A tryptophan sits in a short, leucine-bearing helix of this target, a zinc-finger domain-containing protein from Actinomycetes. The starting design, a 75-residue minibinder, lay across that helix and the residues around it. All structures and binding changes here were computed predictions, and none was observed in an experiment.

Target sequence: MTTELKHHWQPAERQRHAIAGPLPGGRQHGEGETLDTLCGRRVVAAESNELNWLWPTCDDCMEVAKERVGAKT

Starting binder: SSADERRVLKILSEGYDKELLNKLKKIAEDPDAEKKAEKIAEEYAKEHFYSPKREKSLKRIVLLIVRVLRKLMAS

Modelled complex:
Amino acid sequence: MTTELKHHWQPAERQRHAIAGPLPGGRQHGEGETLDTLCGRRVVAAESNELNWLWPTCDDCMEVAKERVGAKT
Amino acid sequence: SSADERRVLKILSEGYDKELLNKLKKIAEDPDAEKKAEKIAEEYAKEHFYSPKREKSLKRIVLLIVRVLRKLMAS
Repeated sequence: MTTELKHHWQPAERQRHAIAGPLPGGRQHGEGETLDTLCGRRVVAAESNELNWLWPTCDDCMEVAKERVGAKT
Repeated sequence: SSADERRVLKILSEGYDKELLNKLKKIAEDPDAEKKAEKIAEEYAKEHFYSPKREKSLKRIVLLIVRVLRKLMAS
């Protein structure tokens, strides 16, 4: 699997959203960073803590992420 | 502890993932609740693309939630 189809997850705006590509430098995004999600929204990252990771998974992001994983070359 | 209870009560009252929390509520009174909760967390982490690090964190908080629920139900 190549990196162009990879995605990672980030709590933002009370949901977990998918972001294209691998974690940059292996680190979660910082609180306040503006991100473009796989579902086409622009969201502001929340602190990546234990409670925020319990926020609901964004359904639209999940749908796109599953398609990308299934679209292997 | 009372801090752990406040954390769990906040989780239960706010807009966290209801499907996960409802599964935990259903098994909270089971004699094997902690083993079942660990399995629920493992399945949830797989379905929701959790990394190994995040899965470990999820298992810990899920067990805490179940323990508090059992305490509240026994009162």

Each mutant was made from the baseline, the best binder up to that point, and compared with it.

## p.Ser57Lys

Let's talk about p.Ser57Lys. It didn't change predicted binding. Binder Ser57, in helix 4, had hydrogen-bonded to target Glu50, whereas lysine only grazed it. An opposite charge nearby did not guarantee a salt bridge, and serine stayed.

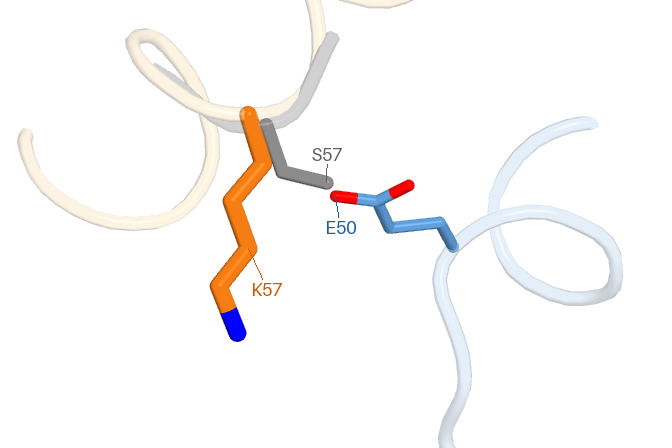
Binder p.Ser57Lys beside target Glu50, with the old side chain gray, the new one orange and the target blue. In every panel, a dashed line is a polar contact in that particular model; the description keeps to bonds found in a majority of the models.

## p.Arg60Met

The thing to know about p.Arg60Met is that it left the modelled interaction about as strong. Helix 4 lost both its salt bridge to target Glu50 and the neighboring Ser57 hydrogen bond, suggesting that both were dispensable. The baseline stood.

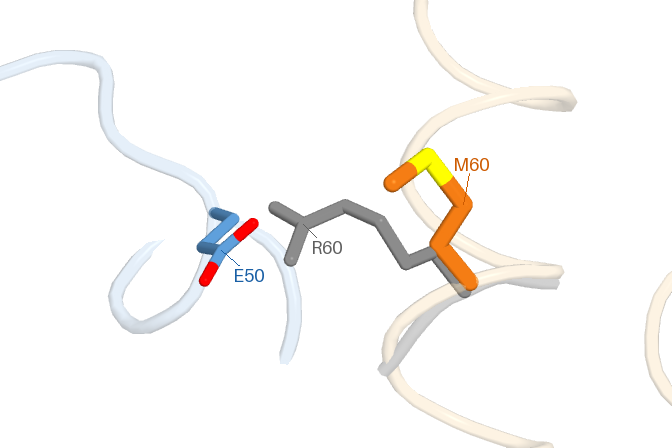
Binder p.Arg60Met beside target Glu50.

## p.Ile11Thr

Summary for p.Ile11Thr: a neutral change in predicted binding. In binder helix 1, isoleucine had rested against target Leu51 and Leu54, while the smaller, more polar threonine made no lasting contact. Binder Phe49 picked up target Ala65, but the substitution was not kept.

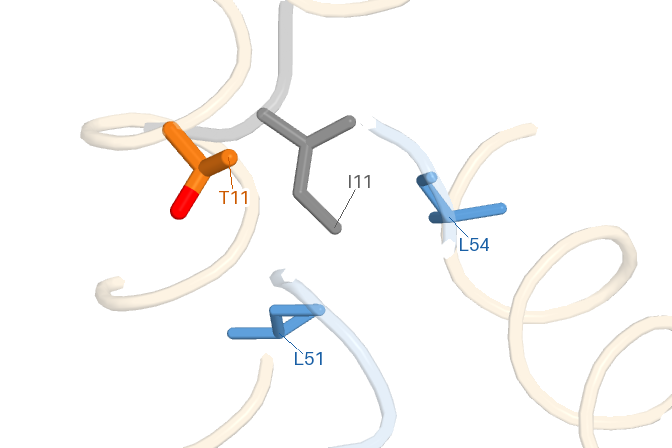
Binder p.Ile11Thr with target Leu51 and Leu54.

## p.Gly15Ser

Let's talk about p.Gly15Ser. It made no real difference to computed binding. This loop glycine had only brushed target Arg14, Trp55 and Pro56, and serine remained similarly peripheral. Glycine stayed.

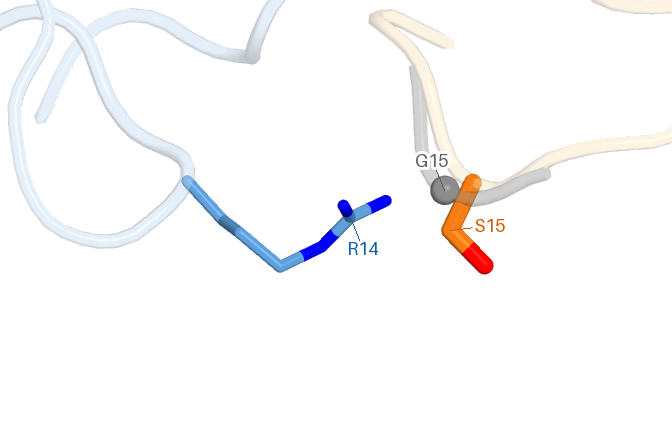
Binder p.Gly15Ser near target Arg14.

## p.Tyr50Arg and p.Arg54Met

The thing to know about p.Tyr50Arg with p.Arg54Met is that the pair greatly weakened the predicted interaction. Binder loop residue Tyr50 had lain against target Arg16 and Trp53, hydrogen-bonding to the latter's backbone. Arg54, in binder helix 4, had also touched Trp53 and bonded to target Ser48. The discarded mutant could not be placed reliably, perhaps because two partners of the tryptophan changed at once.

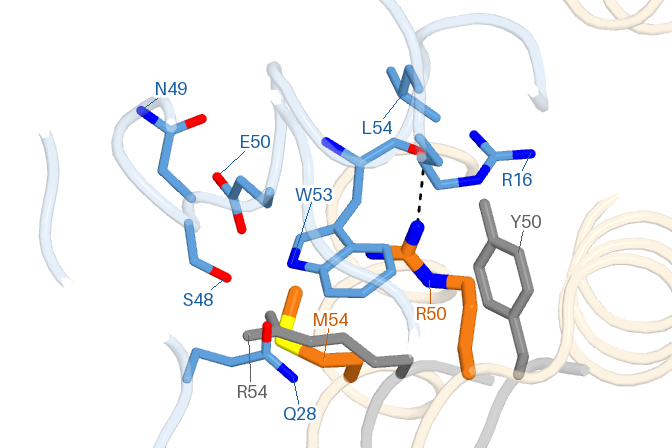
Binder p.Tyr50Arg and p.Arg54Met with target residues including Arg16, Ser48 and Trp53.

## p.Glu14Ala and p.Tyr50Ala

Summary for p.Glu14Ala with p.Tyr50Ala: a large predicted setback. No dependable binding arrangement emerged, and the pair was dropped. Binder loop residue Glu14 had scarcely reached target Arg14, so losing the Tyr50 ring seemed the likelier cause, though it was not tested alone.

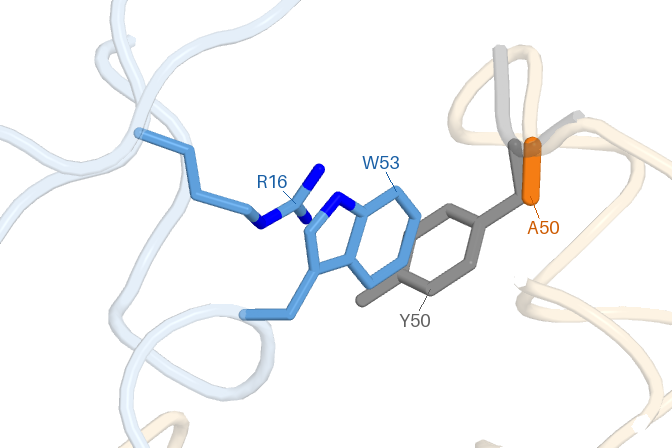
Binder p.Tyr50Ala with target Arg16 and Trp53.

## p.Asp17Leu and p.His48Tyr

Let's talk about p.Asp17Leu with p.His48Tyr. Together they badly hurt predicted binding. Binder loop residue Asp17 had shared a backbone-to-backbone hydrogen bond with target Leu54 and touched Pro56. His48, in binder helix 3, had bonded to target Arg16 and Thr57 and leaned on Met62. The bulkier replacements may not have fit, but the mutant's position was too uncertain to tell. Neither was kept.

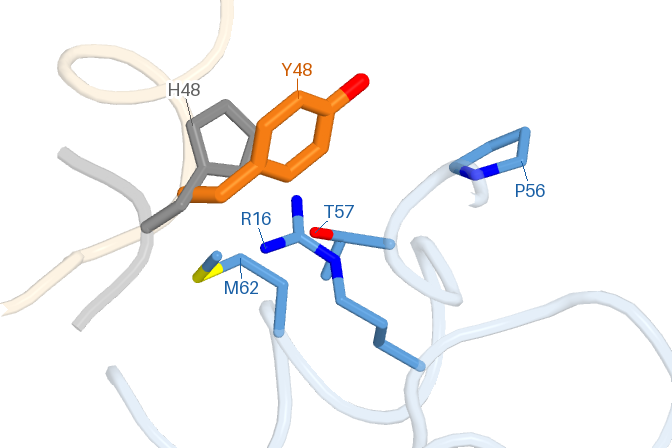
Binder p.His48Tyr among target Arg16, Pro56, Thr57 and Met62.

## p.Arg54Ala and p.Ile61Val

The thing to know about p.Arg54Ala with p.Ile61Val is that they weakened the modelled interaction. Both shortened side chains in binder helix 4. Alanine gave up target Ser48 and Trp53, while valine kept target Glu50 but no longer reached Leu54. Either loss could have mattered, and the baseline stood.

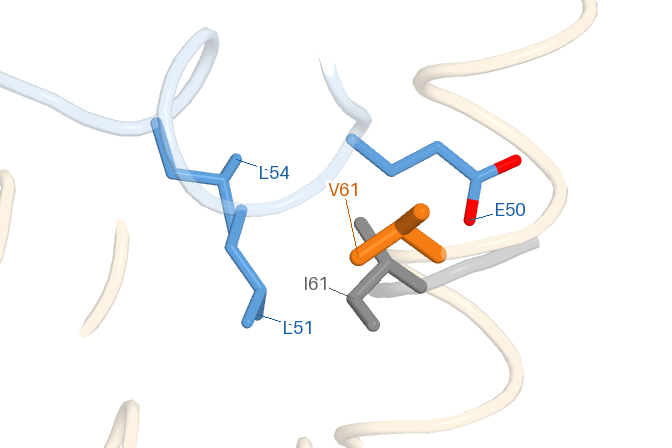
Binder p.Ile61Val with target Glu50, Leu51 and Leu54.

## p.Asp17Pro and p.Arg60Pro

Summary for p.Asp17Pro with p.Arg60Pro: a neutral prediction. Proline lacks a backbone amide hydrogen, and binder Pro17 touched target Leu54 without the old hydrogen bond. Positions 57 and 60 also lost their bonds to target Glu50. New packing by binder Arg7, Tyr16 and Phe49 may have compensated, but neither proline was carried forward.

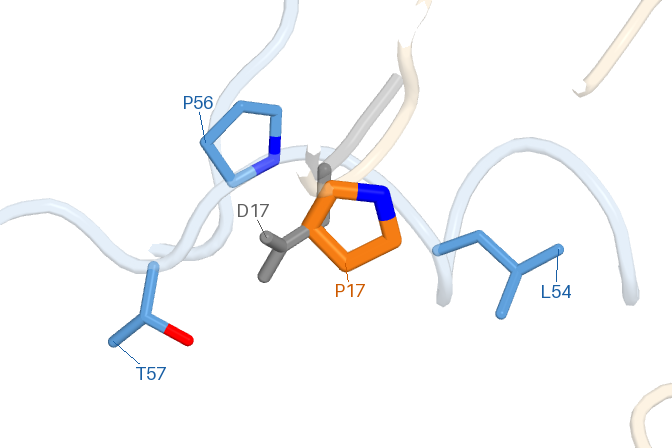
Binder p.Asp17Pro with target Leu54, Pro56 and Thr57.

## p.Arg54Lys

Let's talk about p.Arg54Lys. Expected binding stayed about the same. Lysine lost the hydrogen bond to target Ser48 but still lay against Trp53, suggesting that a long, positive side chain could manage without that bond. Arginine remained in the baseline.

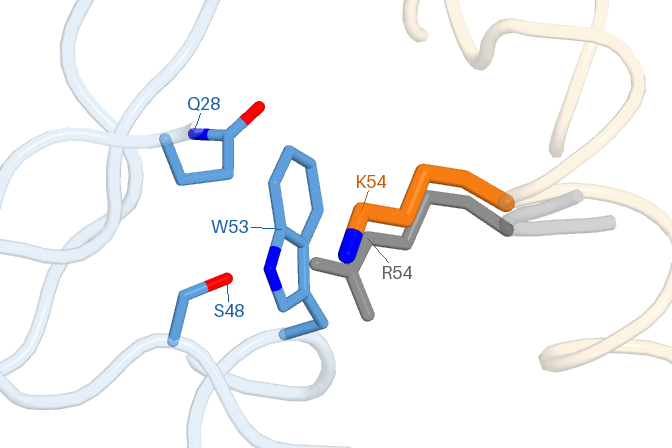
Binder p.Arg54Lys with target Gln28, Ser48 and Trp53.

## p.Arg54Leu and p.Arg60Lys

The thing to know about p.Arg54Leu with p.Arg60Lys is that they weakened predicted binding. Leucine still touched target Trp53 but lost Ser48, and binder positions 57 and 60 stopped bonding to target Glu50. Those Glu50 bonds had been expendable before, which cast suspicion on position 54. The pair was dropped.

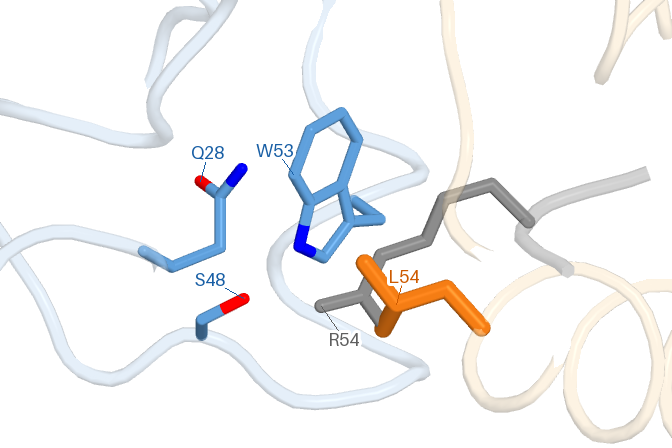
Binder p.Arg54Leu with target Gln28, Ser48 and Trp53.

## p.Glu47Lys and p.Phe49Tyr

Summary for p.Glu47Lys with p.Phe49Tyr: little change in computed binding. Position 47, in binder helix 3, only skimmed target Met62 with either charge. In the following loop, tyrosine preserved phenylalanine's contacts with target His7, Trp9 and Met62 but lost Lys66. Neither was adopted.

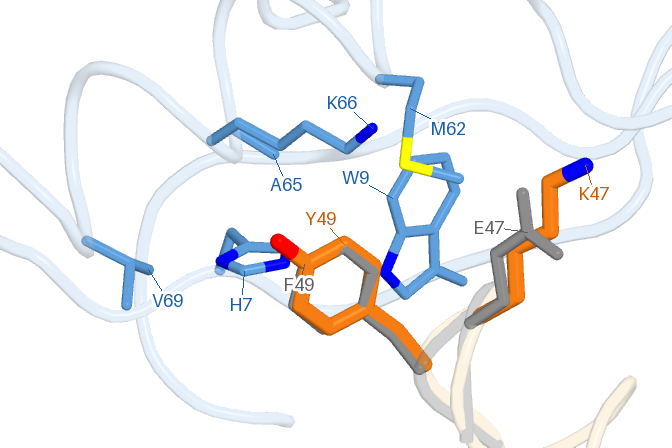
Binder p.Glu47Lys and p.Phe49Tyr with target residues including His7, Trp9, Met62 and Lys66.

## p.Phe49Glu

Let's talk about p.Phe49Glu. It helped predicted binding. Glutamate still rested against target Trp9 and Met62, and it added hydrogen bonds to His7 and Trp9. Both target rings carry NH groups that can donate to a carboxylate, an opportunity phenylalanine could not use. This apparently outweighed losing target Lys66 and the contact between binder His48 and target Met62. The mutant became the baseline.

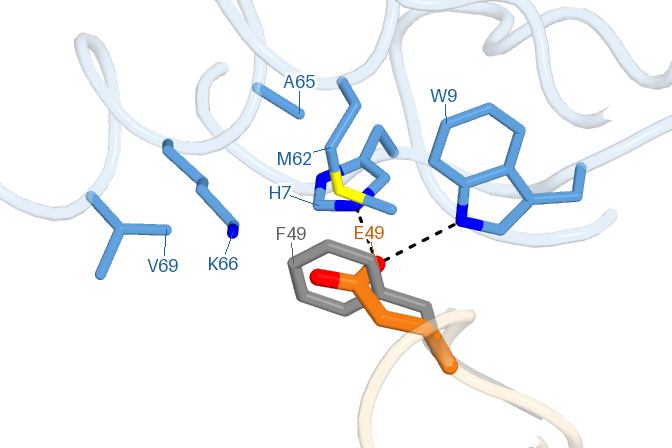
Binder p.Phe49Glu with target residues including His7, Trp9 and Met62.

## p.Arg7Leu and p.Ile61Leu

The thing to know about p.Arg7Leu with p.Ile61Leu is that they greatly strengthened the modelled interaction. In binder helix 1, position 7 traded a salt bridge with target Glu50 for nonpolar contact with Leu51. Binder Leu61 touched target Glu50 and Leu54, as isoleucine had, and binder Ser57 added packing against Glu50. Better burial of the target's leucines was a plausible reason, though neither substitution was isolated. Both were carried forward.

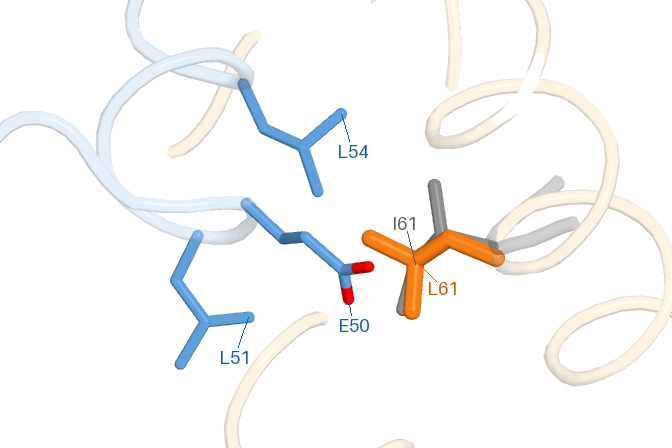
Binder p.Ile61Leu with target Glu50, Leu51 and Leu54.

## p.Arg54Leu and p.Ser57Lys

Summary for p.Arg54Leu with p.Ser57Lys: a large setback for predicted binding. The new side chains still touched target Trp53 and Glu50, respectively, but the hydrogen bonds to Ser48 and Glu50 vanished, along with binder Arg60's salt bridge. Lys57 had been harmless on an earlier baseline, again suggesting position 54. Both were discarded.

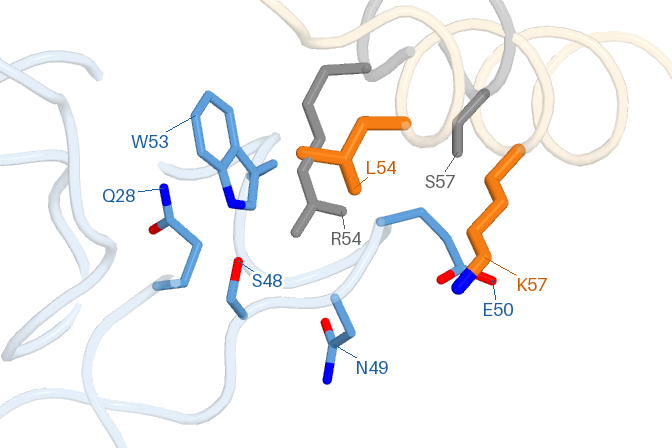
Binder p.Arg54Leu and p.Ser57Lys with target residues including Ser48, Glu50 and Trp53.

## p.Arg54Ile

Let's talk about p.Arg54Ile. It sharply hurt computed binding. Isoleucine kept contact with target Trp53 and lost Ser48, just as the tolerated lysine had, so contacts alone did not explain the drop. A flexible, positively charged side chain may have suited the tryptophan's electron-rich ring better than a branched hydrocarbon. Arginine stayed.

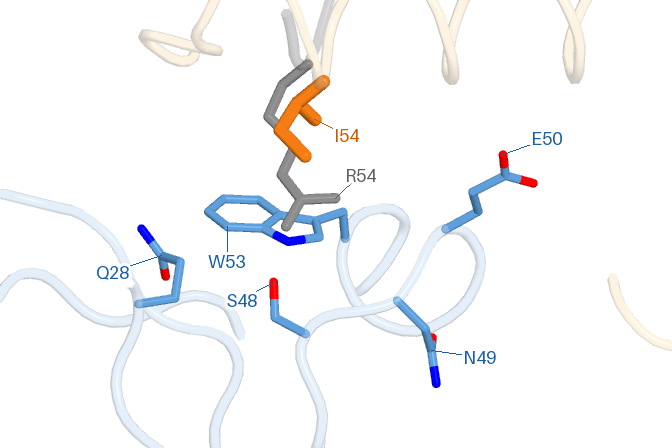
Binder p.Arg54Ile with target residues including Ser48 and Trp53.

## p.Ser13Asn and p.Tyr50Phe

The thing to know about p.Ser13Asn with p.Tyr50Phe is that they strengthened the predicted interaction. Position 13, in binder helix 1, had no stable target contact before or after. Phenylalanine stayed against target Arg16 and Trp53 but, lacking a hydroxyl, lost the bond to Trp53's backbone.

Elsewhere, binder Tyr44 settled against target Arg16 and replaced His48 as its hydrogen-bond partner. Binder Glu14 gained a backbone bond to target Arg14, while binder Glu49 lost its packing against target Trp9. This rearrangement may have supplied the gain, which could not be assigned to either substitution. Both joined the baseline.

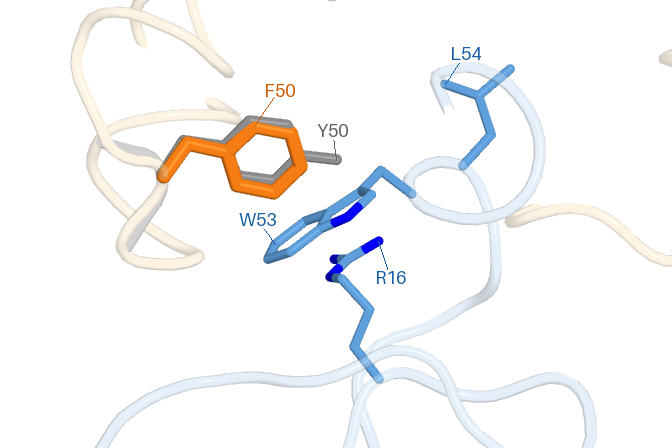
Binder p.Tyr50Phe with target Arg16, Trp53 and Leu54.

## p.Glu14Val and p.Asp17Ile

Summary for p.Glu14Val with p.Asp17Ile: a large predicted setback. The binder loop lost its backbone bonds to target Arg14 and Leu54 and its position 17 contact with Pro56, though Ile17 still touched Leu54. Binder Tyr44 also left target Arg16. Valine and isoleucine branch close to the backbone and may have distorted the loop. Neither was kept.

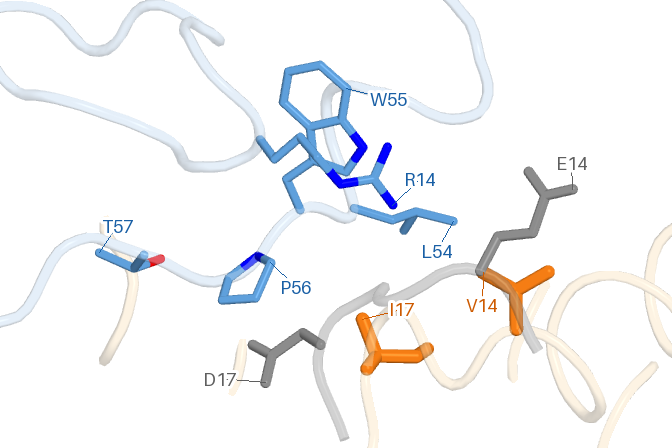
Binder p.Glu14Val and p.Asp17Ile with target residues including Arg14, Leu54 and Pro56.

## The resulting design

The best design carried p.Arg7Leu, p.Ser13Asn, p.Phe49Glu, p.Tyr50Phe and p.Ile61Leu. It was predicted to bind far better than the start, with a confidently modelled interface.

Final binder: SSADERLVLKILNEGYDKELLNKLKKIAEDPDAEKKAEKIAEEYAKEHEFSPKREKSLKRLVLLIVRVLRKLMAS

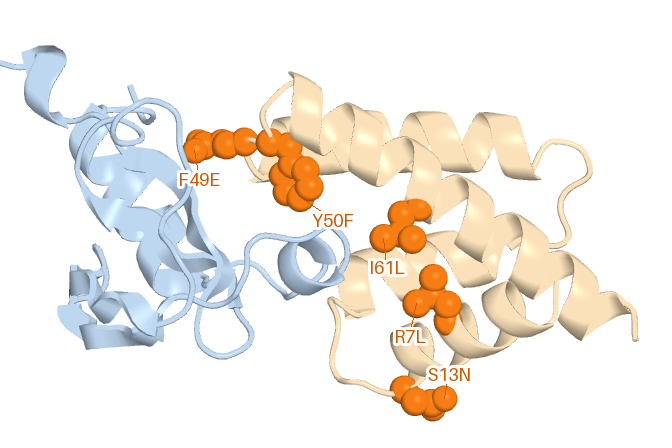
The final complex, with the target pale blue, the binder pale orange and the changed side chains as orange spheres.

Around target Trp53, the predictions favored an aromatic ring at binder position 50 and a long, positive side chain at 54, either arginine or lysine. They favored glutamate at 49 to accept hydrogen bonds from target His7 and Trp9. They also favored leucines at 7 and 61, tested together, which joined binder Ile11 and Tyr16 in covering target Leu51 and Leu54. Polar bonds to target Glu50 appeared to matter less.

The clearest thing to avoid, by these predictions, was a nonpolar residue at binder position 54. Removing the ring at 50 or placing leucine or isoleucine at 17 also accompanied large predicted losses, though always alongside a second substitution.